Mutating an antibody Fv against a Vibrio ParE-like protein

The target was a ParE-like toxin domain-containing protein from Vibrio.

Target sequence: MSIKHKGKVSASVYNRALKALQTVRPRRMKESGFLSIKVNYQYRLLNRGKGWELMTHERYNRYV

Starting heavy (HC) and light (LC) chains, each numbered sequentially: VH: EVQLVQSGAEVKKPGSSVKVSCKASGGTFSNVDISWVRQAPGQGLEWMGGIYLSYGGINYAQKFQGRVTITADESTSTAYMELSSLRSEDTAVYYCARGKDSAFPFDIWGQGTLVTVSS VL: NFMLTQPHSVSESPGKTVTISCTRSSGDEPIGPVYWYQQRPGSAPTTVIYRNSNRPSGVPDRFSGSIDSSSNSASLTISGLKTEDEADYYCQSLDPDTDHEVFGGGTKLTVL

Co-folded model of the target and the binder:
Amino acid sequence: MSIKHKGKVSASVYNRALKALQTVRPRRMKESGFLSIKVNYQYRLLNRGKGWELMTHERYNRYV
Amino acid sequence: EVQLVQSGAEVKKPGSSVKVSCKASGGTFSNVDISWVRQAPGQGLEWMGGIYLSYGGINYAQKFQGRVTITADESTSTAYMELSSLRSEDTAVYYCARGKDSAFPFDIWGQGTLVTVSS
Amino acid sequence: NFMLTQPHSVSESPGKTVTISCTRSSGDEPIGPVYWYQQRPGSAPTTVIYRNSNRPSGVPDRFSGSIDSSSNSASLTISGLKTEDEADYYCQSLDPDTDHEVFGGGTKLTVL
């Protein structure tokens, strides 16, 4: 399973995201229907129907 | 408290280029996103593009693709927008804008830069 | 293409309530988080509503925002209208497919 991301993401954050995909039940967003996983305080995984994307919480807030 | 201060008004001839600067004071450009929005006289707001230092990208509105170049210099906390092949229709006030935090994509605006294109 | 449509103008008397609509153009994608800006003549815009319904500090509670998923639209409502509310109002959202920022065409509010 691969995770798309834009820009530089540390190996630590990327590995945490991979683990979260295996262990955390995705949350369904009420308005958009997108699937979401919290990775840590600063990062989120979002699936808009085209696979999982790792992004900052700030970028995530622009979609949900 | 961050402020965005833009370069002064410019008068340009058709076919030339203009480069507008946008300097942040009271903060840095680290992990910030800067957009450029213009407004022709009596018209609405029009997004031109942005530089997204938060994830290392640049995005241009379709209408301006090929004519606009957006850059930033993090060491001087200054963003730039250059518009080439100017036409009279490009007469407008040009704003830079950034978010204050994750909730506000355009909360901090520069004062605007009037660019007049006339023959 | 992603477009946000607003009425060109609205007017209402002081003390009354006005609602300004913002409708996403055709397409089955839901309207995303919507932001509202007020612009007085000669000034840069300022935020009055962020992420659909939240007010920044300093914005009076007579300003409110909402979305309606069934009509794919957002609304800015200003109650207890004051003459100082006379301004241009813009809705804005992110196009999730292109990551382009999209502004509505703007609505001139006249308080008579």
């Amino acid at each position: 399973m691969s995770i798309k991301h834009k820009g530089k993401v540390s190996a630590s954050v990327y590995n945490r995201a991979l683990k979260a995909l295996q262990t955390v039940r995705p949350r369904r967003m009420k308005e958009s229907g997108f699937l979401s996983i919290k990775v840590n305080y600063q990062y989120r995984l979002l699936n808009r129907g085209k696979g999982w994307e790792l992004m900052t919480h700030e970028r995530y807030n622009r979609y949900v | 408290e961050v402020q965005l201060v833009q370069s002064g008004a410019e008068v340009k001839k058709p076919g030339s280029s203009v480069k507008v600067s946008c300097k942040a004071s009271g903060g840095t450009f680290s992990n910030v996103d800067i957009s450029w929005v213009r407004q022709a006289p009596g018209q609405g707001l029009e997004w031109m593009g942005g530089i997204y230092l938060s994830y290392g990208g640049i995005n241009y509105a379709q209408k301006f693709q090929g004519r606009v170049t957006i850059t930033a210099d993090e060491s001087t906390s200054t963003a730039y927008m250059e518009l080439s092949s100017l036409r009279s229709e490009d007469t407008a006030v040009y704003y830079c804008a950034r978010g204050k935090d994750s909730a506000f994509p355009f909360d901090i605006w520069g004062q605007g830069t009037l660019v007049t294109v006339s023959s | 293409n992603f477009m946000l449509t607003q009425p060109h103008s609205v007017s209402e008397s002081p003390g009354k309530t006005v609602t300004i609509s913002c409708t996403r153009s055709s397409g089955d994608e839901p309207i995303g988080p919507v932001y509202w800006y007020q612009q007085r003549p000669g000034s840069a815009p300022t935020t009055v509503i962020y992420r659909n319904s939240n007010r920044p500090s300093g914005v009076p509670d007579r300003f409110s925002g909402s979305i309606d998923s069934s009509s794919n639209s957002a609304s800015l409502t200003i109650s207890g209208l004051k003459t100082e509310d006379e301004a241009d109002y813009y809705c804005q959202s992110l196009d999730p497919d292109t990551d382009h920022e999209v502004f509505g065409g703007g609505t001139k509010l006249t308080v008579l």

All structures and binding changes described here were computed from modelled interfaces, and none was measured.

The first design changed HC Pro105 to Ala and LC Gln92 to Glu. On this prediction, the pair would make binding far weaker than that of the template, the best design so far and at this stage the starting antibody. Pro105 had rested against target Arg62, which Gln92 only grazed. The variant could not be placed reliably on the target, so its new contacts were unknown, but losing the proline ring may have left the arginine less well supported.

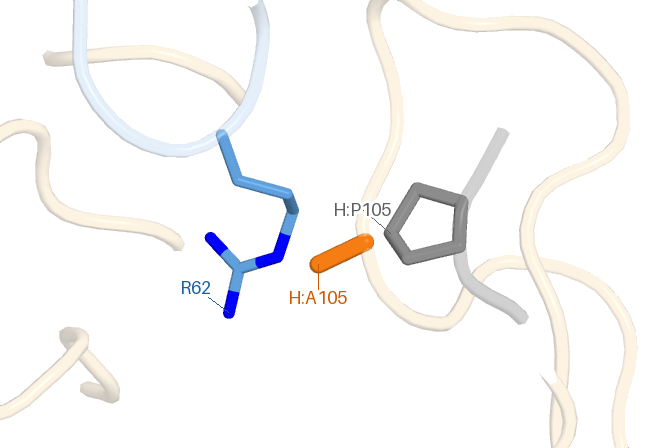
HC Pro105 to Ala beside target Arg62, with the old side chain in gray, the new one in orange and the target in blue. In every panel, a dashed line is a polar contact in that particular model; the description keeps to bonds found in a majority of the models.

The design with HC Tyr52 to Ser and LC Leu94 to Val was predicted to bind the target far worse. Leu94 had lain against target Arg62 and Tyr63, both helical residues, while Tyr52 had brushed target Arg59. No dependable complex emerged. Both mutations shortened a side chain, and valine may have been unable to reach the surface that leucine covered.

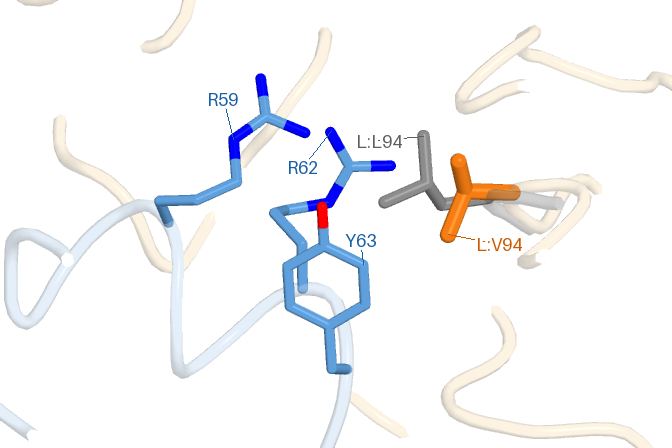
LC Leu94 to Val, overlaid on the template's pose, with target Arg59, Arg62 and Tyr63.

With HC Ser102 to Met and LC Gln92 to Glu, predicted affinity sank far below the template's. The small serine had fitted against target Glu58, where methionine might have been crowded, although the new arrangement was uncertain. Glu92 had now appeared in two poor designs despite offering a negative charge near target Arg62, but it was never tested alone.

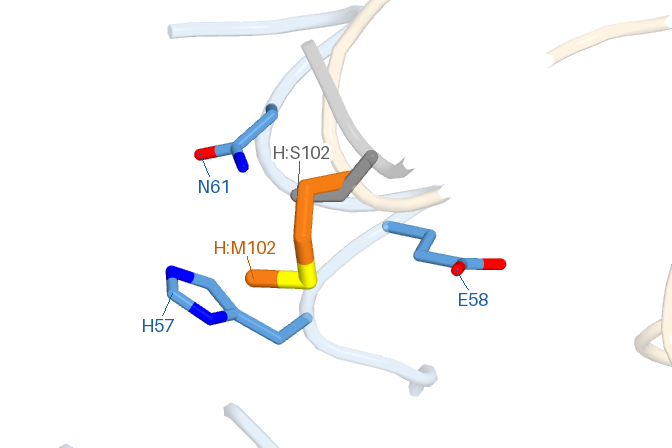
HC Ser102 to Met, overlaid on the template's pose, with target His57, Glu58 and Asn61.

Per the model, HC Tyr52 to Asp with HC Ser102 to Asn probably lowered affinity for the target. The original residues had met target Arg59 lightly and target Glu58 more closely, respectively, and their replacements could not be located with confidence. Aspartate can pair with arginine, but a salt bridge needs suitable geometry as well as opposite charges.

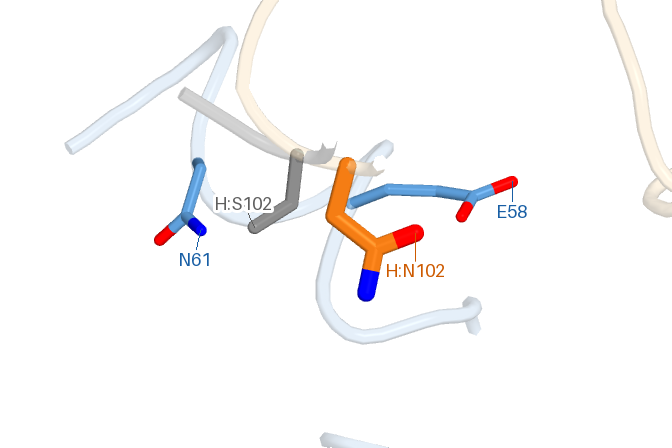
HC Ser102 to Asn near target Glu58 and Asn61.

Relative to the template, HC Tyr52 to Glu and LC Leu94 to Gln greatly weakened the modelled association. There was no trustworthy structure to explain the loss. Glutamine put a polar amide where leucine had offered hydrocarbon to target Arg62 and Tyr63, a plausible cost, though removal of the Tyr52 ring could also have contributed.

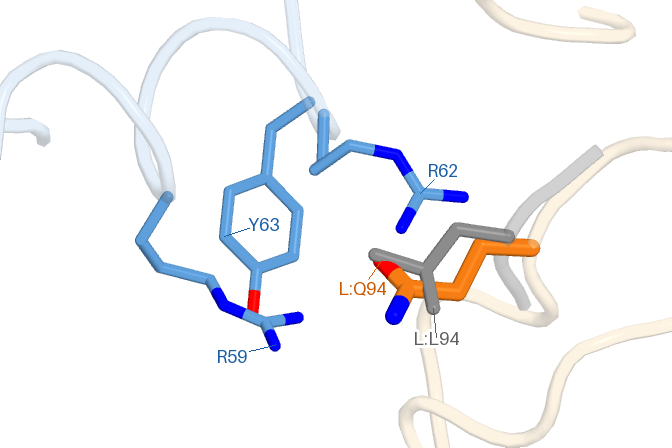
LC Leu94 to Gln, overlaid on the template's pose, with target Arg59, Arg62 and Tyr63.

Changing LC Tyr35 to Val and LC Glu101 to Lys would, by prediction, make binding far weaker. Glu101 had formed a salt bridge with target Arg62, and Tyr35 had skimmed target Asn61 and Arg62. The variant's position was unresolved, but the charge reversal presumably exchanged attraction for repulsion.

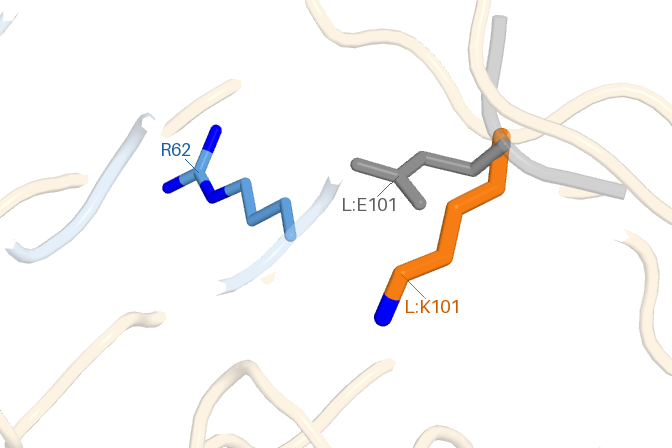
LC Glu101 to Lys beside target Arg62.

The design carrying LC Leu94 to Ile and LC Pro96 to Glu was expected to bind worse. Both original residues had leaned on target Tyr63, and the backbone of Pro96 had hydrogen bonded to target Arg48. The new contacts could not be established. Isoleucine branches closer to the backbone than leucine, and glutamate lacks proline's rigidity, so either might have disturbed the fit of CDR-L3.

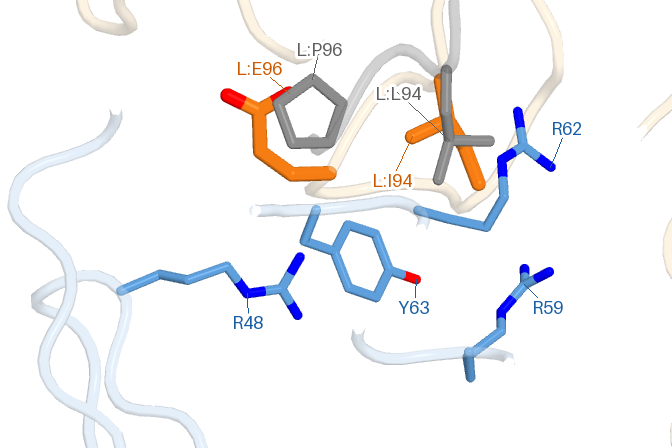
LC Leu94 to Ile and LC Pro96 to Glu with target Arg48, Arg59, Arg62 and Tyr63.

After HC Pro105 to Thr and LC Arg51 to Tyr, computed affinity fell below the template's. Arg51 had hydrogen bonded to the backbone of target Asn61 and Val64, an arrangement that tyrosine's single hydroxyl would struggle to reproduce. The proline next to target Arg62 was also gone, and no convincing binding geometry was found.

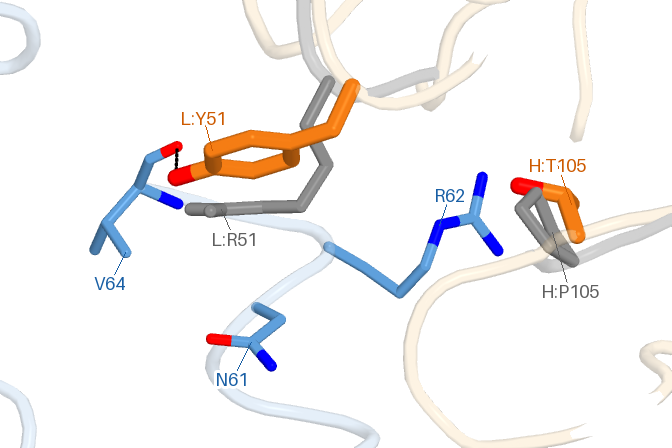
LC Arg51 to Tyr and HC Pro105 to Thr with target Asn61, Arg62 and Val64.

According to the model, HC Tyr55 to Thr and HC Ser102 to Lys lowered affinity sharply. Tyr55 had nestled against target Lys6 and Arg59 and shared a backbone hydrogen bond with target Gly7. The variant had no reliable placement. Threonine probably could not replace the broad aromatic surface, and any attraction between the new lysine and target Glu58 did not rescue the pair.

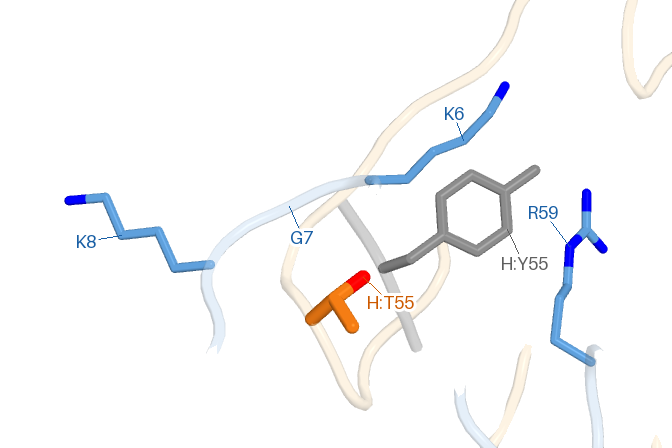
HC Tyr55 to Thr with target Lys6, Gly7, Lys8 and Arg59.

Compared with the template, HC Ala103 to Arg and LC Asp99 to Glu weakened the predicted association. Glu99 kept the aspartate's salt bridge to target Lys6 and hydrogen bond to target Tyr63, and it added a bridge to target Arg59 and closer contact with Tyr63. Neither residue at HC position 103 engaged the target steadily, while LC Arg51 lost its snug fit against target Asn61. These contacts, mostly gains, did not readily explain the result.

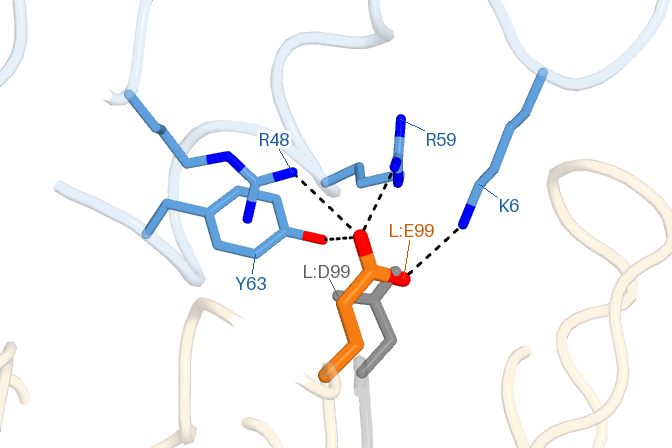
LC Asp99 to Glu with target Lys6, Arg48, Arg59 and Tyr63.

The next design combined HC Leu53 to Arg with LC Pro30 to Arg, which on this prediction would make binding stronger. Pro30 had only grazed target Glu31 and Ser32, whereas Arg30 lay along Glu31 and hydrogen bonded to its backbone. LC Glu29 and LC Asp97 gained salt bridges to target Arg48, and LC Pro96 settled against it, although LC Ile67 lost contact with Glu31. HC position 53 made no lasting contact before or after. Replacing proline may have let CDR-L1 adjust, but neither mutation was isolated. Both were carried forward in the new template.

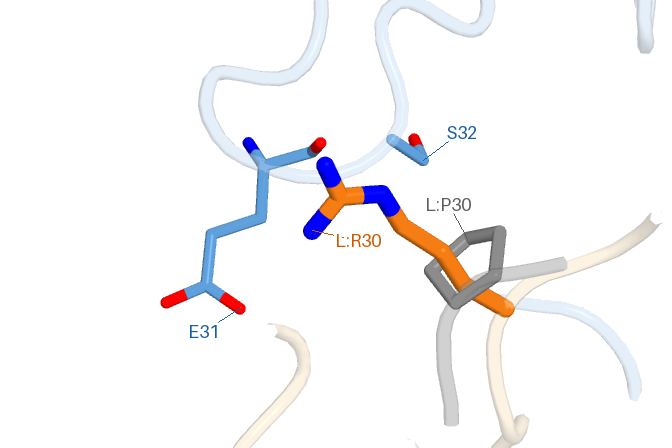
LC Pro30 to Arg beside target Glu31 and Ser32.

The design adding HC Ala103 to Ser and LC Glu29 to Gln was predicted to bind the target better. Unlike alanine, Ser103 sat steadily against target Glu58 and Asn61, suggesting that a small polar group suited this polar helical surface. Gln29 gave up the salt bridge to target Arg48 and met target Phe34 instead. Arg48 also lost its bridge to LC Asp97 and its packing with LC Pro96, but HC Tyr55 gained hydrogen bonds to it and to target Glu53. The benefit could not be assigned to one mutation, and this design became the template.

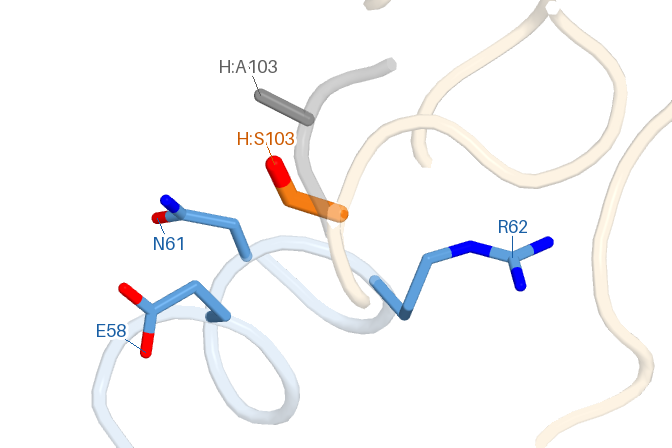
HC Ala103 to Ser with target Glu58, Asn61 and Arg62.

With LC Tyr35 to Phe and LC Asp99 to Leu, expected affinity dropped far below that of the updated template. There, Asp99 had formed salt bridges with target Lys6, Arg48 and Arg59 and a hydrogen bond with target Tyr63. Leucine could supply none of these. That seemed a likelier cause than removing a hydroxyl from the lightly engaged Tyr35, although the variant yielded no credible complex.

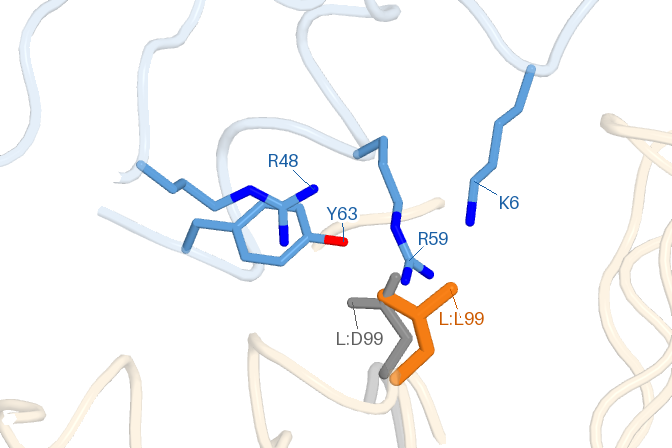
LC Asp99 to Leu, overlaid on the template's pose, with target Lys6, Arg48, Arg59 and Tyr63.

In the model, LC Gln29 to Tyr and LC Arg51 to Ala greatly lowered affinity. Tyr29 rested on target Arg48 rather than Phe34. Ala51 made no persistent contact, forfeiting the arginine's hydrogen bonds to the backbone of target Asn61 and Val64. HC Tyr55 also lost its hydrogen bond to Arg48, and HC Ser103 its contact with Asn61. Together with the earlier tyrosine substitution at LC position 51, this suggested that Arg51 helped anchor the end of the target chain.

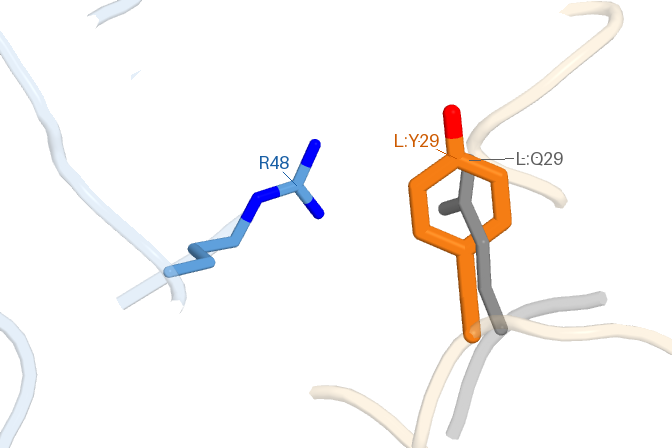
LC Gln29 to Tyr near target Arg48, with the template overlaid on the variant's pose.

Relative to the template, HC Ser54 to Asp and LC Arg30 to Lys left the predicted association about the same. Aspartate, like serine, only brushed target Gly7. Arg30 had retained just a light contact with target Glu31 in this template, and lysine lay more closely against it while preserving the positive charge. LC Arg51 gained a further hydrogen bond to target Asn61. The pair appeared to be tolerated but was not carried forward.

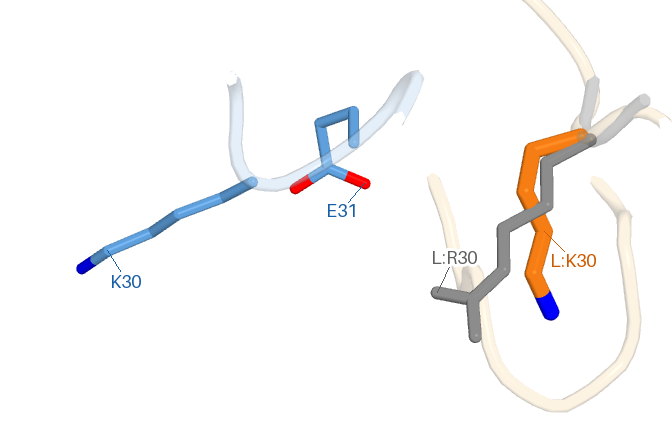
LC Arg30 to Lys beside the target's Lys30 and Glu31.

The best design overall therefore carried HC Leu53 to Arg, HC Ala103 to Ser, LC Glu29 to Gln and LC Pro30 to Arg. It was predicted to bind far better than the starting antibody, and its interface was modelled with moderate confidence.

Final sequences: VH: EVQLVQSGAEVKKPGSSVKVSCKASGGTFSNVDISWVRQAPGQGLEWMGGIYRSYGGINYAQKFQGRVTITADESTSTAYMELSSLRSEDTAVYYCARGKDSSFPFDIWGQGTLVTVSS VL: NFMLTQPHSVSESPGKTVTISCTRSSGDQRIGPVYWYQQRPGSAPTTVIYRNSNRPSGVPDRFSGSIDSSSNSASLTISGLKTEDEADYYCQSLDPDTDHEVFGGGTKLTVL

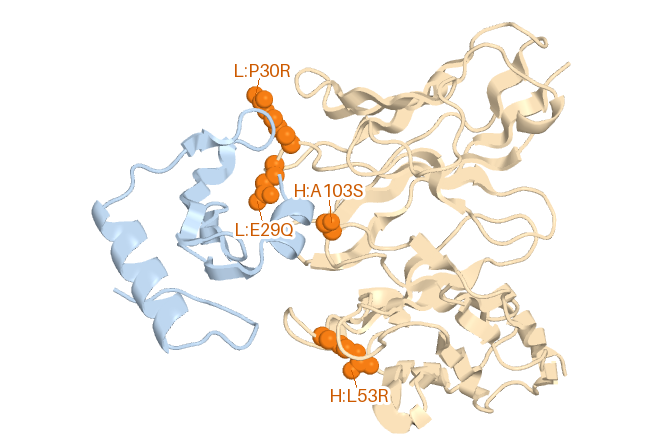
The final complex, with the target in pale blue, the binder in pale orange and the side chains that differ from the start as orange spheres.

Because mutations always came in pairs, the preferences of individual positions remained inferences. The predictions favored a binder that met the target's basic residues with well-placed acids: LC Asp99 for target Lys6, Arg48 and Arg59, and LC Glu101 for target Arg62. They also favored keeping nonpolar shapes around target Arg62 and Tyr63, supplied by LC Pro33, LC Leu94, LC Pro96 and HC Pro105. HC Tyr55 provided an aromatic surface and hydrogen bonds, and LC Arg51 a long hydrogen bond donor to the target backbone.

Around this core, the predictions favored small serines at HC positions 102 and 103 beside target Glu58, neutral glutamine at LC position 29 beside target Phe34, and arginine or lysine at LC position 30 near target Glu31. Changes to avoid included removing or reversing the core's negative charges, enlarging HC Ser102, and replacing HC Tyr52, HC Tyr55, HC Pro105 or LC Arg51. Even the conservative LC Leu94 to Ile and LC Asp99 to Glu appeared in poorer designs, whereas the predicted gains came from pairs of mutations at the margins that left the core residues in place.